Student: The target is 50S ribosomal protein L29 from Hyphomicrobiales: MSTSRRQMDRILDKSEMELVDQTRHPALGEIAGKDLAKLIKLLRERRDRARDIAKSQRRNVRGKGTGTAKEGAERGNKEKMSVLSQALQRANKEAARRVNAEA

The starting nanobody, numbered sequentially like the target, is: QVQLQESGGGLVQPGGSLRLSCTASESDYLIMSMGWYRQISGKERELVARIRTAGGRTDYSDSVKGRFTITRDNTKNTVYLQMNSLKRGDTAVYYCNANAMYSLDDYDIWGQGTQVTVSS

Where do they meet?

Tutor: All structures and outcomes here are computed predictions, untested by experiment. The site is helical, with target leucines L19, L39 and L42 among charged residues. The binder's L30 and M32 in CDR1 and M101 in CDR3 cover these leucines. Its CDR2 meets target E18, D21 and Q22, while CDR3 also reaches target E45, R46 and R49.

Student: Is the E26F, L30E mutant a stronger or weaker binder than the start?

Tutor: Far weaker, by prediction. In CDR1, E26 pairs with target K34, and L30 nestles against target D35, K38, L39 and L42. The mutant has no reliable pose. Losing a salt bridge and putting charge beside leucines could both hurt.

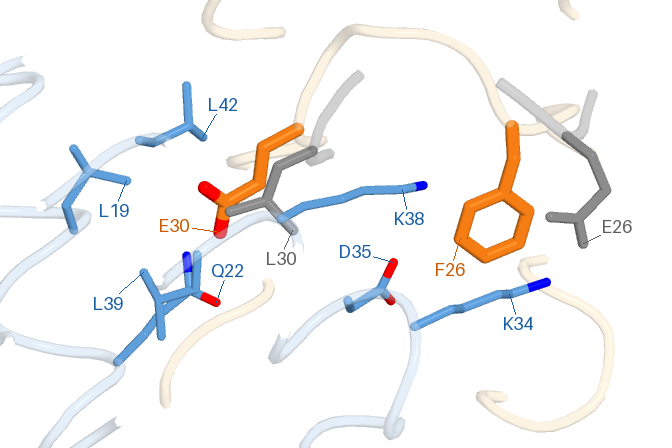
L30E and E26F overlaid on the earlier pose near target K34, L39 and L42, with old side chains gray, new ones orange and target residues blue. Only one of the repeated predictions is pictured each time, with dashes for its possible hydrogen bonds; a bond that most other predictions lack is treated as absent in the text.

Student: What happens with L30H and G55S?

Tutor: Predicted binding drops sharply, and the pose becomes uncertain. G55 in CDR2 only grazes target A27, so polar histidine beside the target's leucines is the likelier culprit.

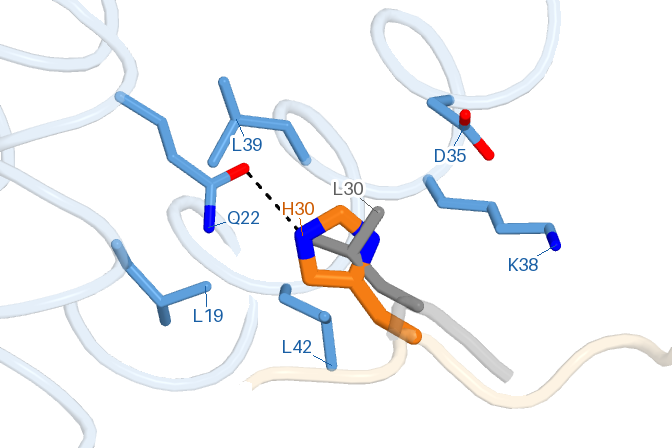
L30H near target L19, L39 and L42.

Student: Any benefit from A54V, L104P and D106S?

Tutor: None; they are a large predicted liability. Binder position 54 loses target D21, and proline in CDR3 keeps a backbone hydrogen bond to target R46 but loses leucine's packing along E45, R46 and R49. Position 106 still just brushes target S15.

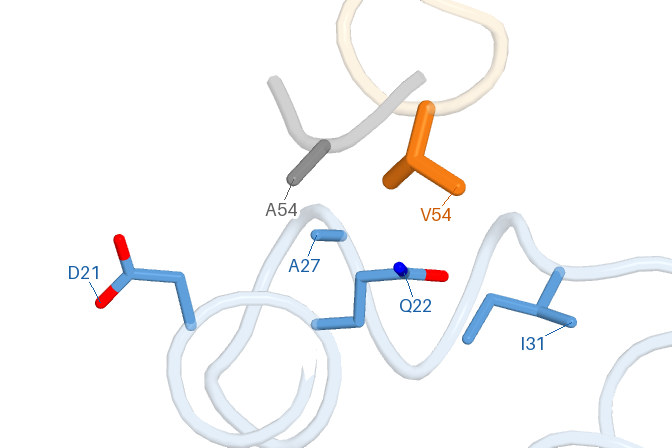
A54V near target D21 and Q22.

Student: Is Y29F, L30Y, S103D a downgrade?

Tutor: Yes, a predicted downgrade. F29 keeps the backbone bond to target K38, and Y30 adds contacts with target L19 and Q22, including a hydrogen bond. However, D103 nears target E45. Repulsion or tyrosine's bulk may outweigh the gains.

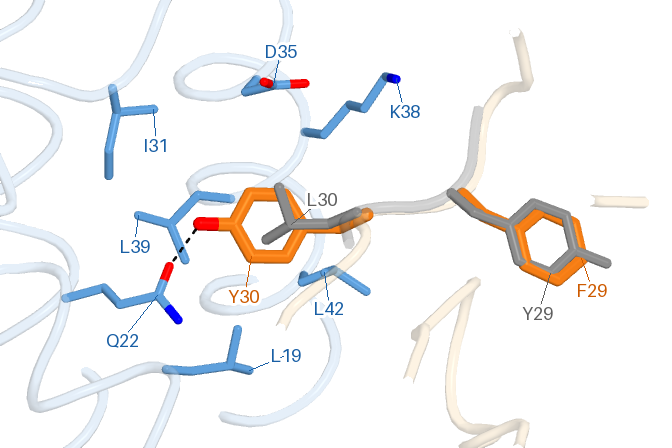
L30Y and Y29F near target L19, Q22 and K38.

Student: Would A54S, G56I, S103D bind more weakly or more strongly?

Tutor: More strongly, the prediction says, making it the current lead. S54 keeps alanine's packing and adds side-chain and backbone hydrogen bonds to target E18, which the binder's T53 backbone now also bonds. I56 reaches target D21, where glycine had no steady contact. D103 forms a salt bridge with target K41, though close to E45. The credit cannot be divided.

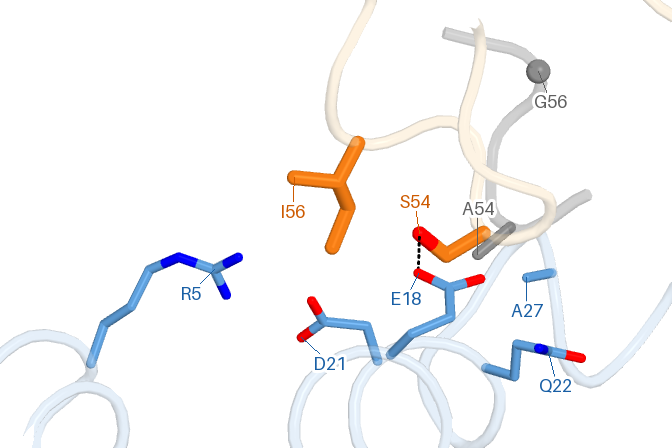
A54S and G56I near target E18, D21 and Q22.

Student: Which describes S27F, R52I, I56P: stronger or weaker?

Tutor: Much weaker in the model, with no dependable pose. In the current lead, S27's backbone bonds to target K38, R52 pairs with target E18 and D21, and I56 rests on that D21. Disturbing any could matter.

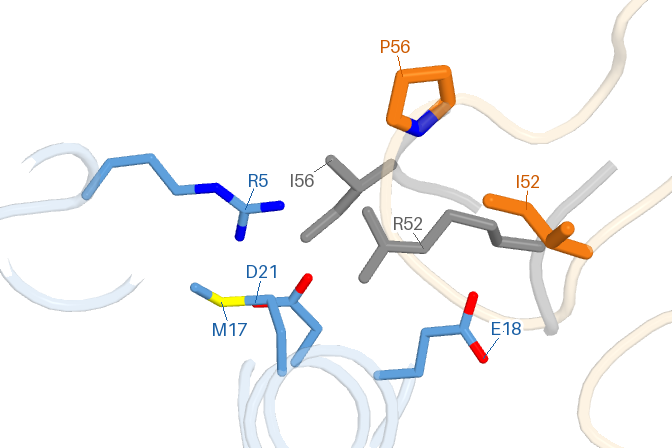
R52I and I56P near target R5, E18 and D21.

Student: Suppose I introduce T53M and I56G?

Tutor: Expected binding decreases. Both CDR2 positions let go of the target, giving up contacts with its E18, Q22 and D21. Binder S54 also loses its bonds to target E18, suggesting that this loop's contacts depend on one another.

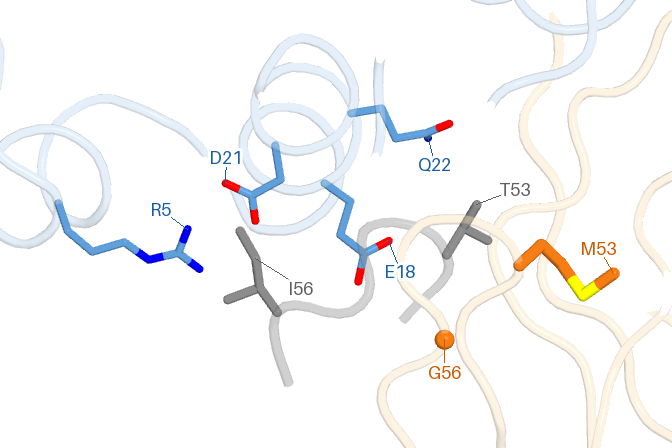
T53M and I56G near target E18, D21 and Q22.

Student: Do S27T, L30K and L104Y help?

Tutor: No, predicted binding suffers badly. Without a trustworthy pose, the cause is unclear. Lysine replaces a leucine beside target K38 and L39, where positive charge seems unsuitable, but CDR3's contact with target E45 and R49 could change too.

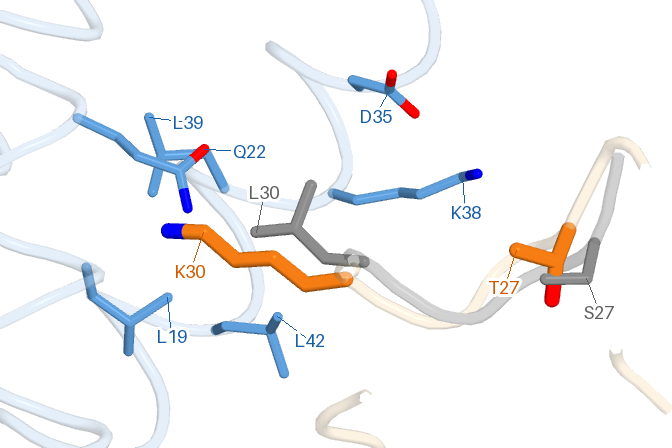
L30K and S27T overlaid on the earlier pose near target K38 and L39.

Student: Should R52G, M101F count as a downgrade?

Tutor: Yes, a large one in the model. Glycine abandons the salt bridges to target E18 and D21. F101 retains target L19 and L42 and trades R46 for S15, while CDR1 loses its backbone bonds to target K38. Perhaps the rigid ring shifts the binder.

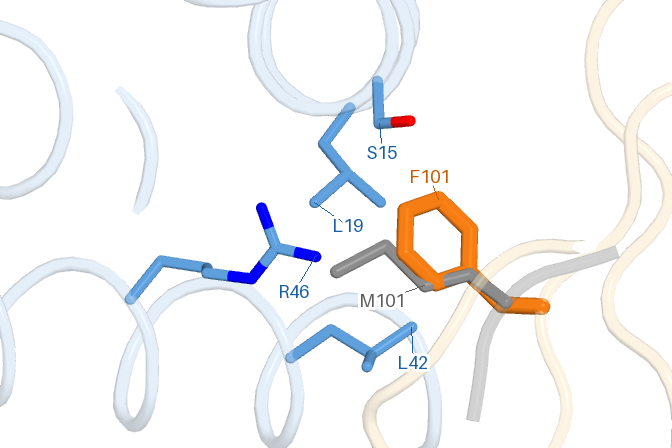
M101F near target S15, L19, L42 and R46.

Student: Weaker or stronger with D28L, S54D and L104I?

Tutor: Much weaker, as modelled. Position 54 leaves target E18, D21 and Q22 for A27, plausibly because the acids repel aspartate. I104 loses leucine's packing against target E45, and position 28 remains peripheral.

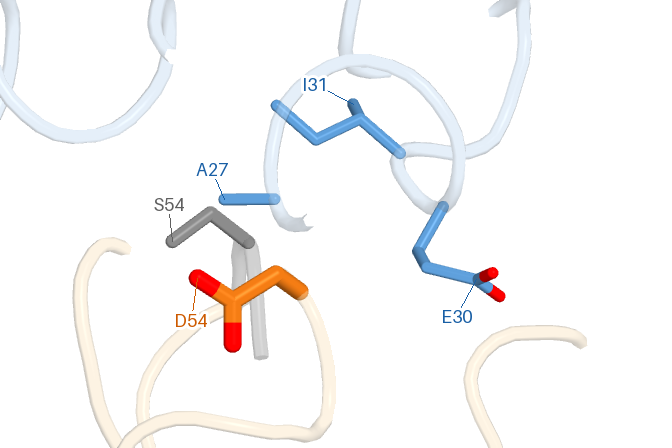
S54D near target A27, E30 and I31, with the old binder overlaid on the new pose.

Student: Is R52V, D106E a stronger or weaker binder?

Tutor: A stronger one by prediction, so it becomes the current lead. Valine still touches target E18, sacrificing arginine's salt bridges but removing a positive charge near target R5. E106 preserves the hydrogen bond to target S15, and binder D103 gains a backbone bond to target R46. Relieved repulsion may contribute, though it did not rescue the mutants carrying isoleucine or glycine at 52.

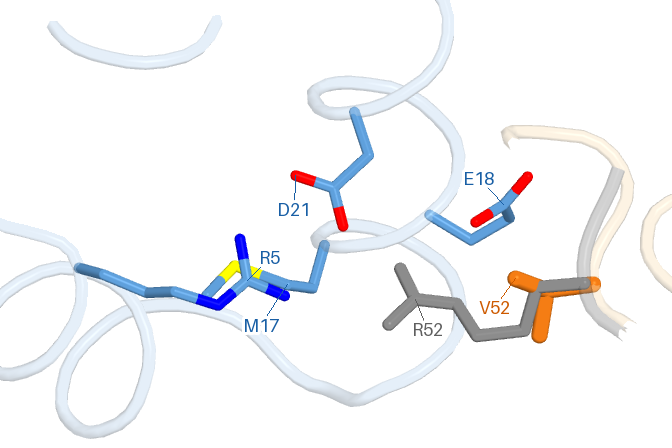
R52V near target R5, E18 and D21.

Student: What do S54A and D103G do to binding?

Tutor: They lower it in the model. Alanine lacks serine's hydroxyl, and it loses both bonds to target E18, settling against A27. Binder V52 and T53 also release E18, while G103 loses the backbone bond to target R46.

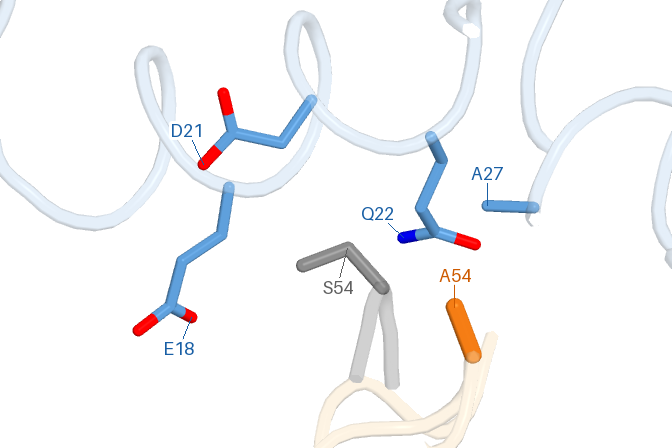
S54A near target E18, Q22 and A27.

Student: Any gain from Y29T, Y102M and D103F?

Tutor: None; a large loss is predicted. T29 keeps the backbone bond to target K38, and position 102 still skims target L42. F103 loses aspartate's backbone bond to target R46 and finds little packing, which may explain part of the drop.

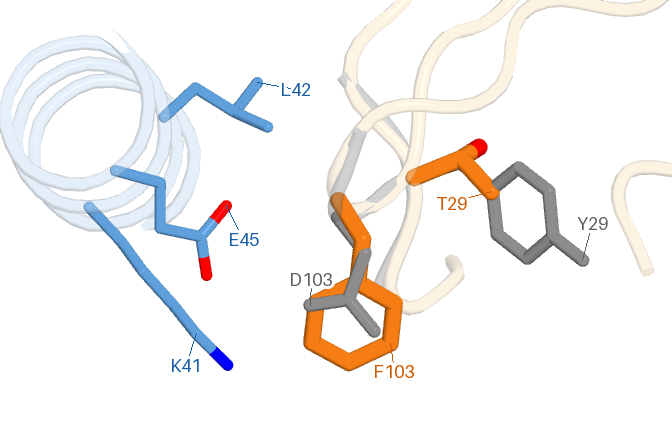
D103F and Y29T, shown with target K41, L42 and E45.

Student: Is Y29W, Y102R, L104Y a step down?

Tutor: No, a predicted upgrade, and now the current lead. Y104 retains leucine's contacts with target R46 and R49, lies against E45 and hydrogen-bonds to its backbone. A ring with a hydroxyl plausibly suits these long polar side chains, although the earlier mutant combining it with L30K fared badly. Binder D103 regains its salt bridge to target K41; contacts at 29 and 102 are unchanged. No replacement is isolated.

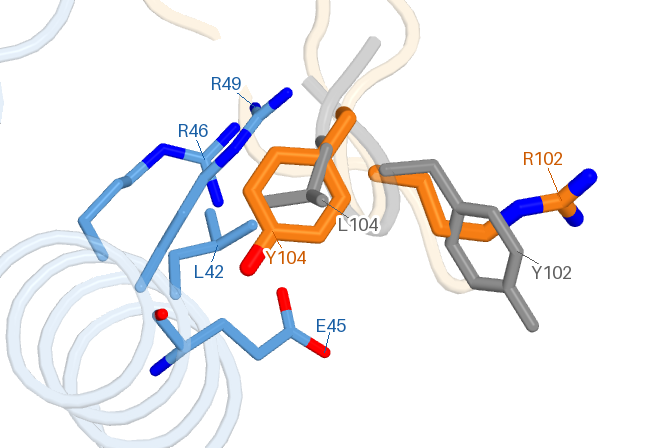
L104Y and Y102R near target L42, E45, R46 and R49.

Student: Would M101Y with R102G weaken or strengthen binding?

Tutor: Weaken it greatly, by prediction, leaving no convincing pose. Flexible M101 fits against target L19 and L42, where tyrosine may be too bulky. R102 hardly meets the target, but glycine could loosen CDR3.

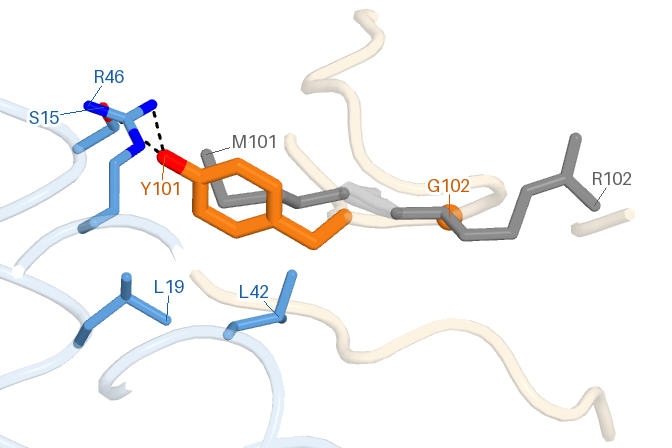
M101Y and R102G near target L19 and L42.

Student: Is S27G, I31L, R102L better described as stronger or weaker?

Tutor: Weaker, as computed. The backbone bond from 27 to target K38 survives, and the other two positions remain marginal. The contacts do not explain this loss.

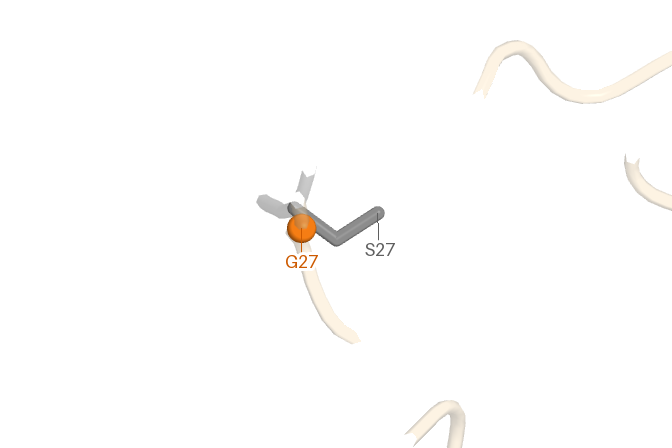
S27G, with no target residue close enough to draw.

Student: What happens if I introduce I56P and R102S?

Tutor: Predicted binding falls steeply, and no pose is reliable. I56 leans on target D21, whereas R102 only grazes target L42. Proline may distort CDR2; both mutants containing I56P fare badly.

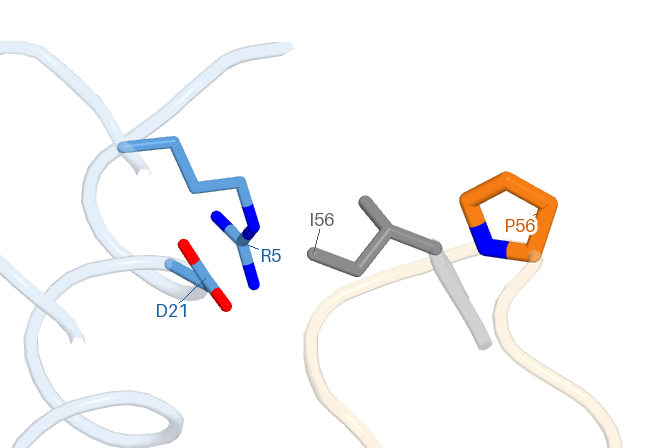
I56P overlaid on the earlier pose near target R5 and D21.

Student: Any benefit from L30A, I31L and Y104F?

Tutor: None; they are a major predicted liability, with the pose unresolved. Alanine probably covers target L39 and L42 poorly, and phenylalanine lacks the hydroxyl for target E45's backbone. Binder I31 has little contact to lose.

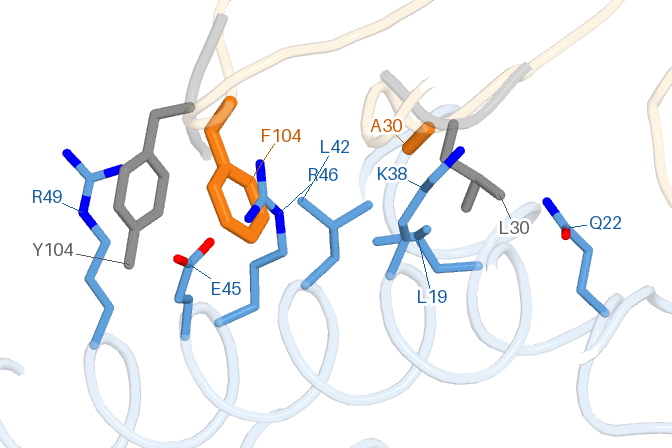
Y104F and L30A overlaid on the earlier pose near target L42, E45 and R49.

Student: Which design is best overall?

Tutor: The one carrying Y29W, R52V, A54S, G56I, Y102R, S103D, L104Y and D106E. It has a confidently modelled interface and is predicted to bind far better than the start: QVQLQESGGGLVQPGGSLRLSCTASESDWLIMSMGWYRQISGKERELVARIVTSGIRTDYSDSVKGRFTITRDNTKNTVYLQMNSLKRGDTAVYYCNANAMRDYDEYDIWGQGTQVTVSS

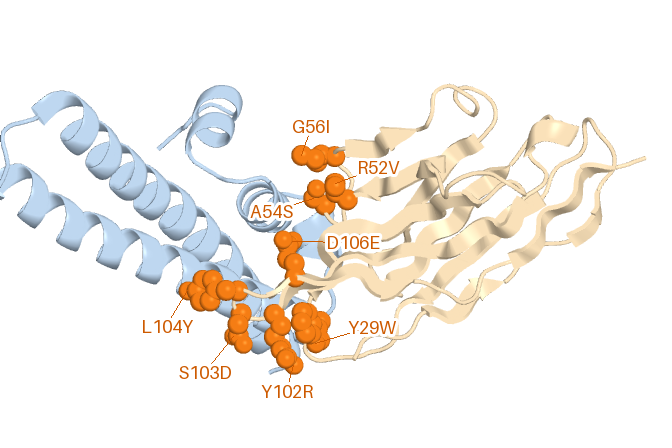
The final complex, with the target pale blue, the binder pale orange and side chains differing from the start as orange spheres.

Student: What does this target want from a binder?

Tutor: The predictions favor nonaromatic hydrophobic side chains over the target's leucines: binder L30, M32 and M101. In CDR2, they favor small polar T53 and S54 hydrogen-bonding to target E18, flanked by aliphatic V52 and I56. In CDR3, they favor acids at 103 and 106 for target K41 and S15, and tyrosine at 104 along target E45, R46 and R49. Binder positions 27 and 29 hold target K38 through backbone bonds.

They disfavor replacing L30, aromatics at 101, acid at 54, and proline at 56 or 104. Since every mutant combines replacements, each single-position preference remains an inference.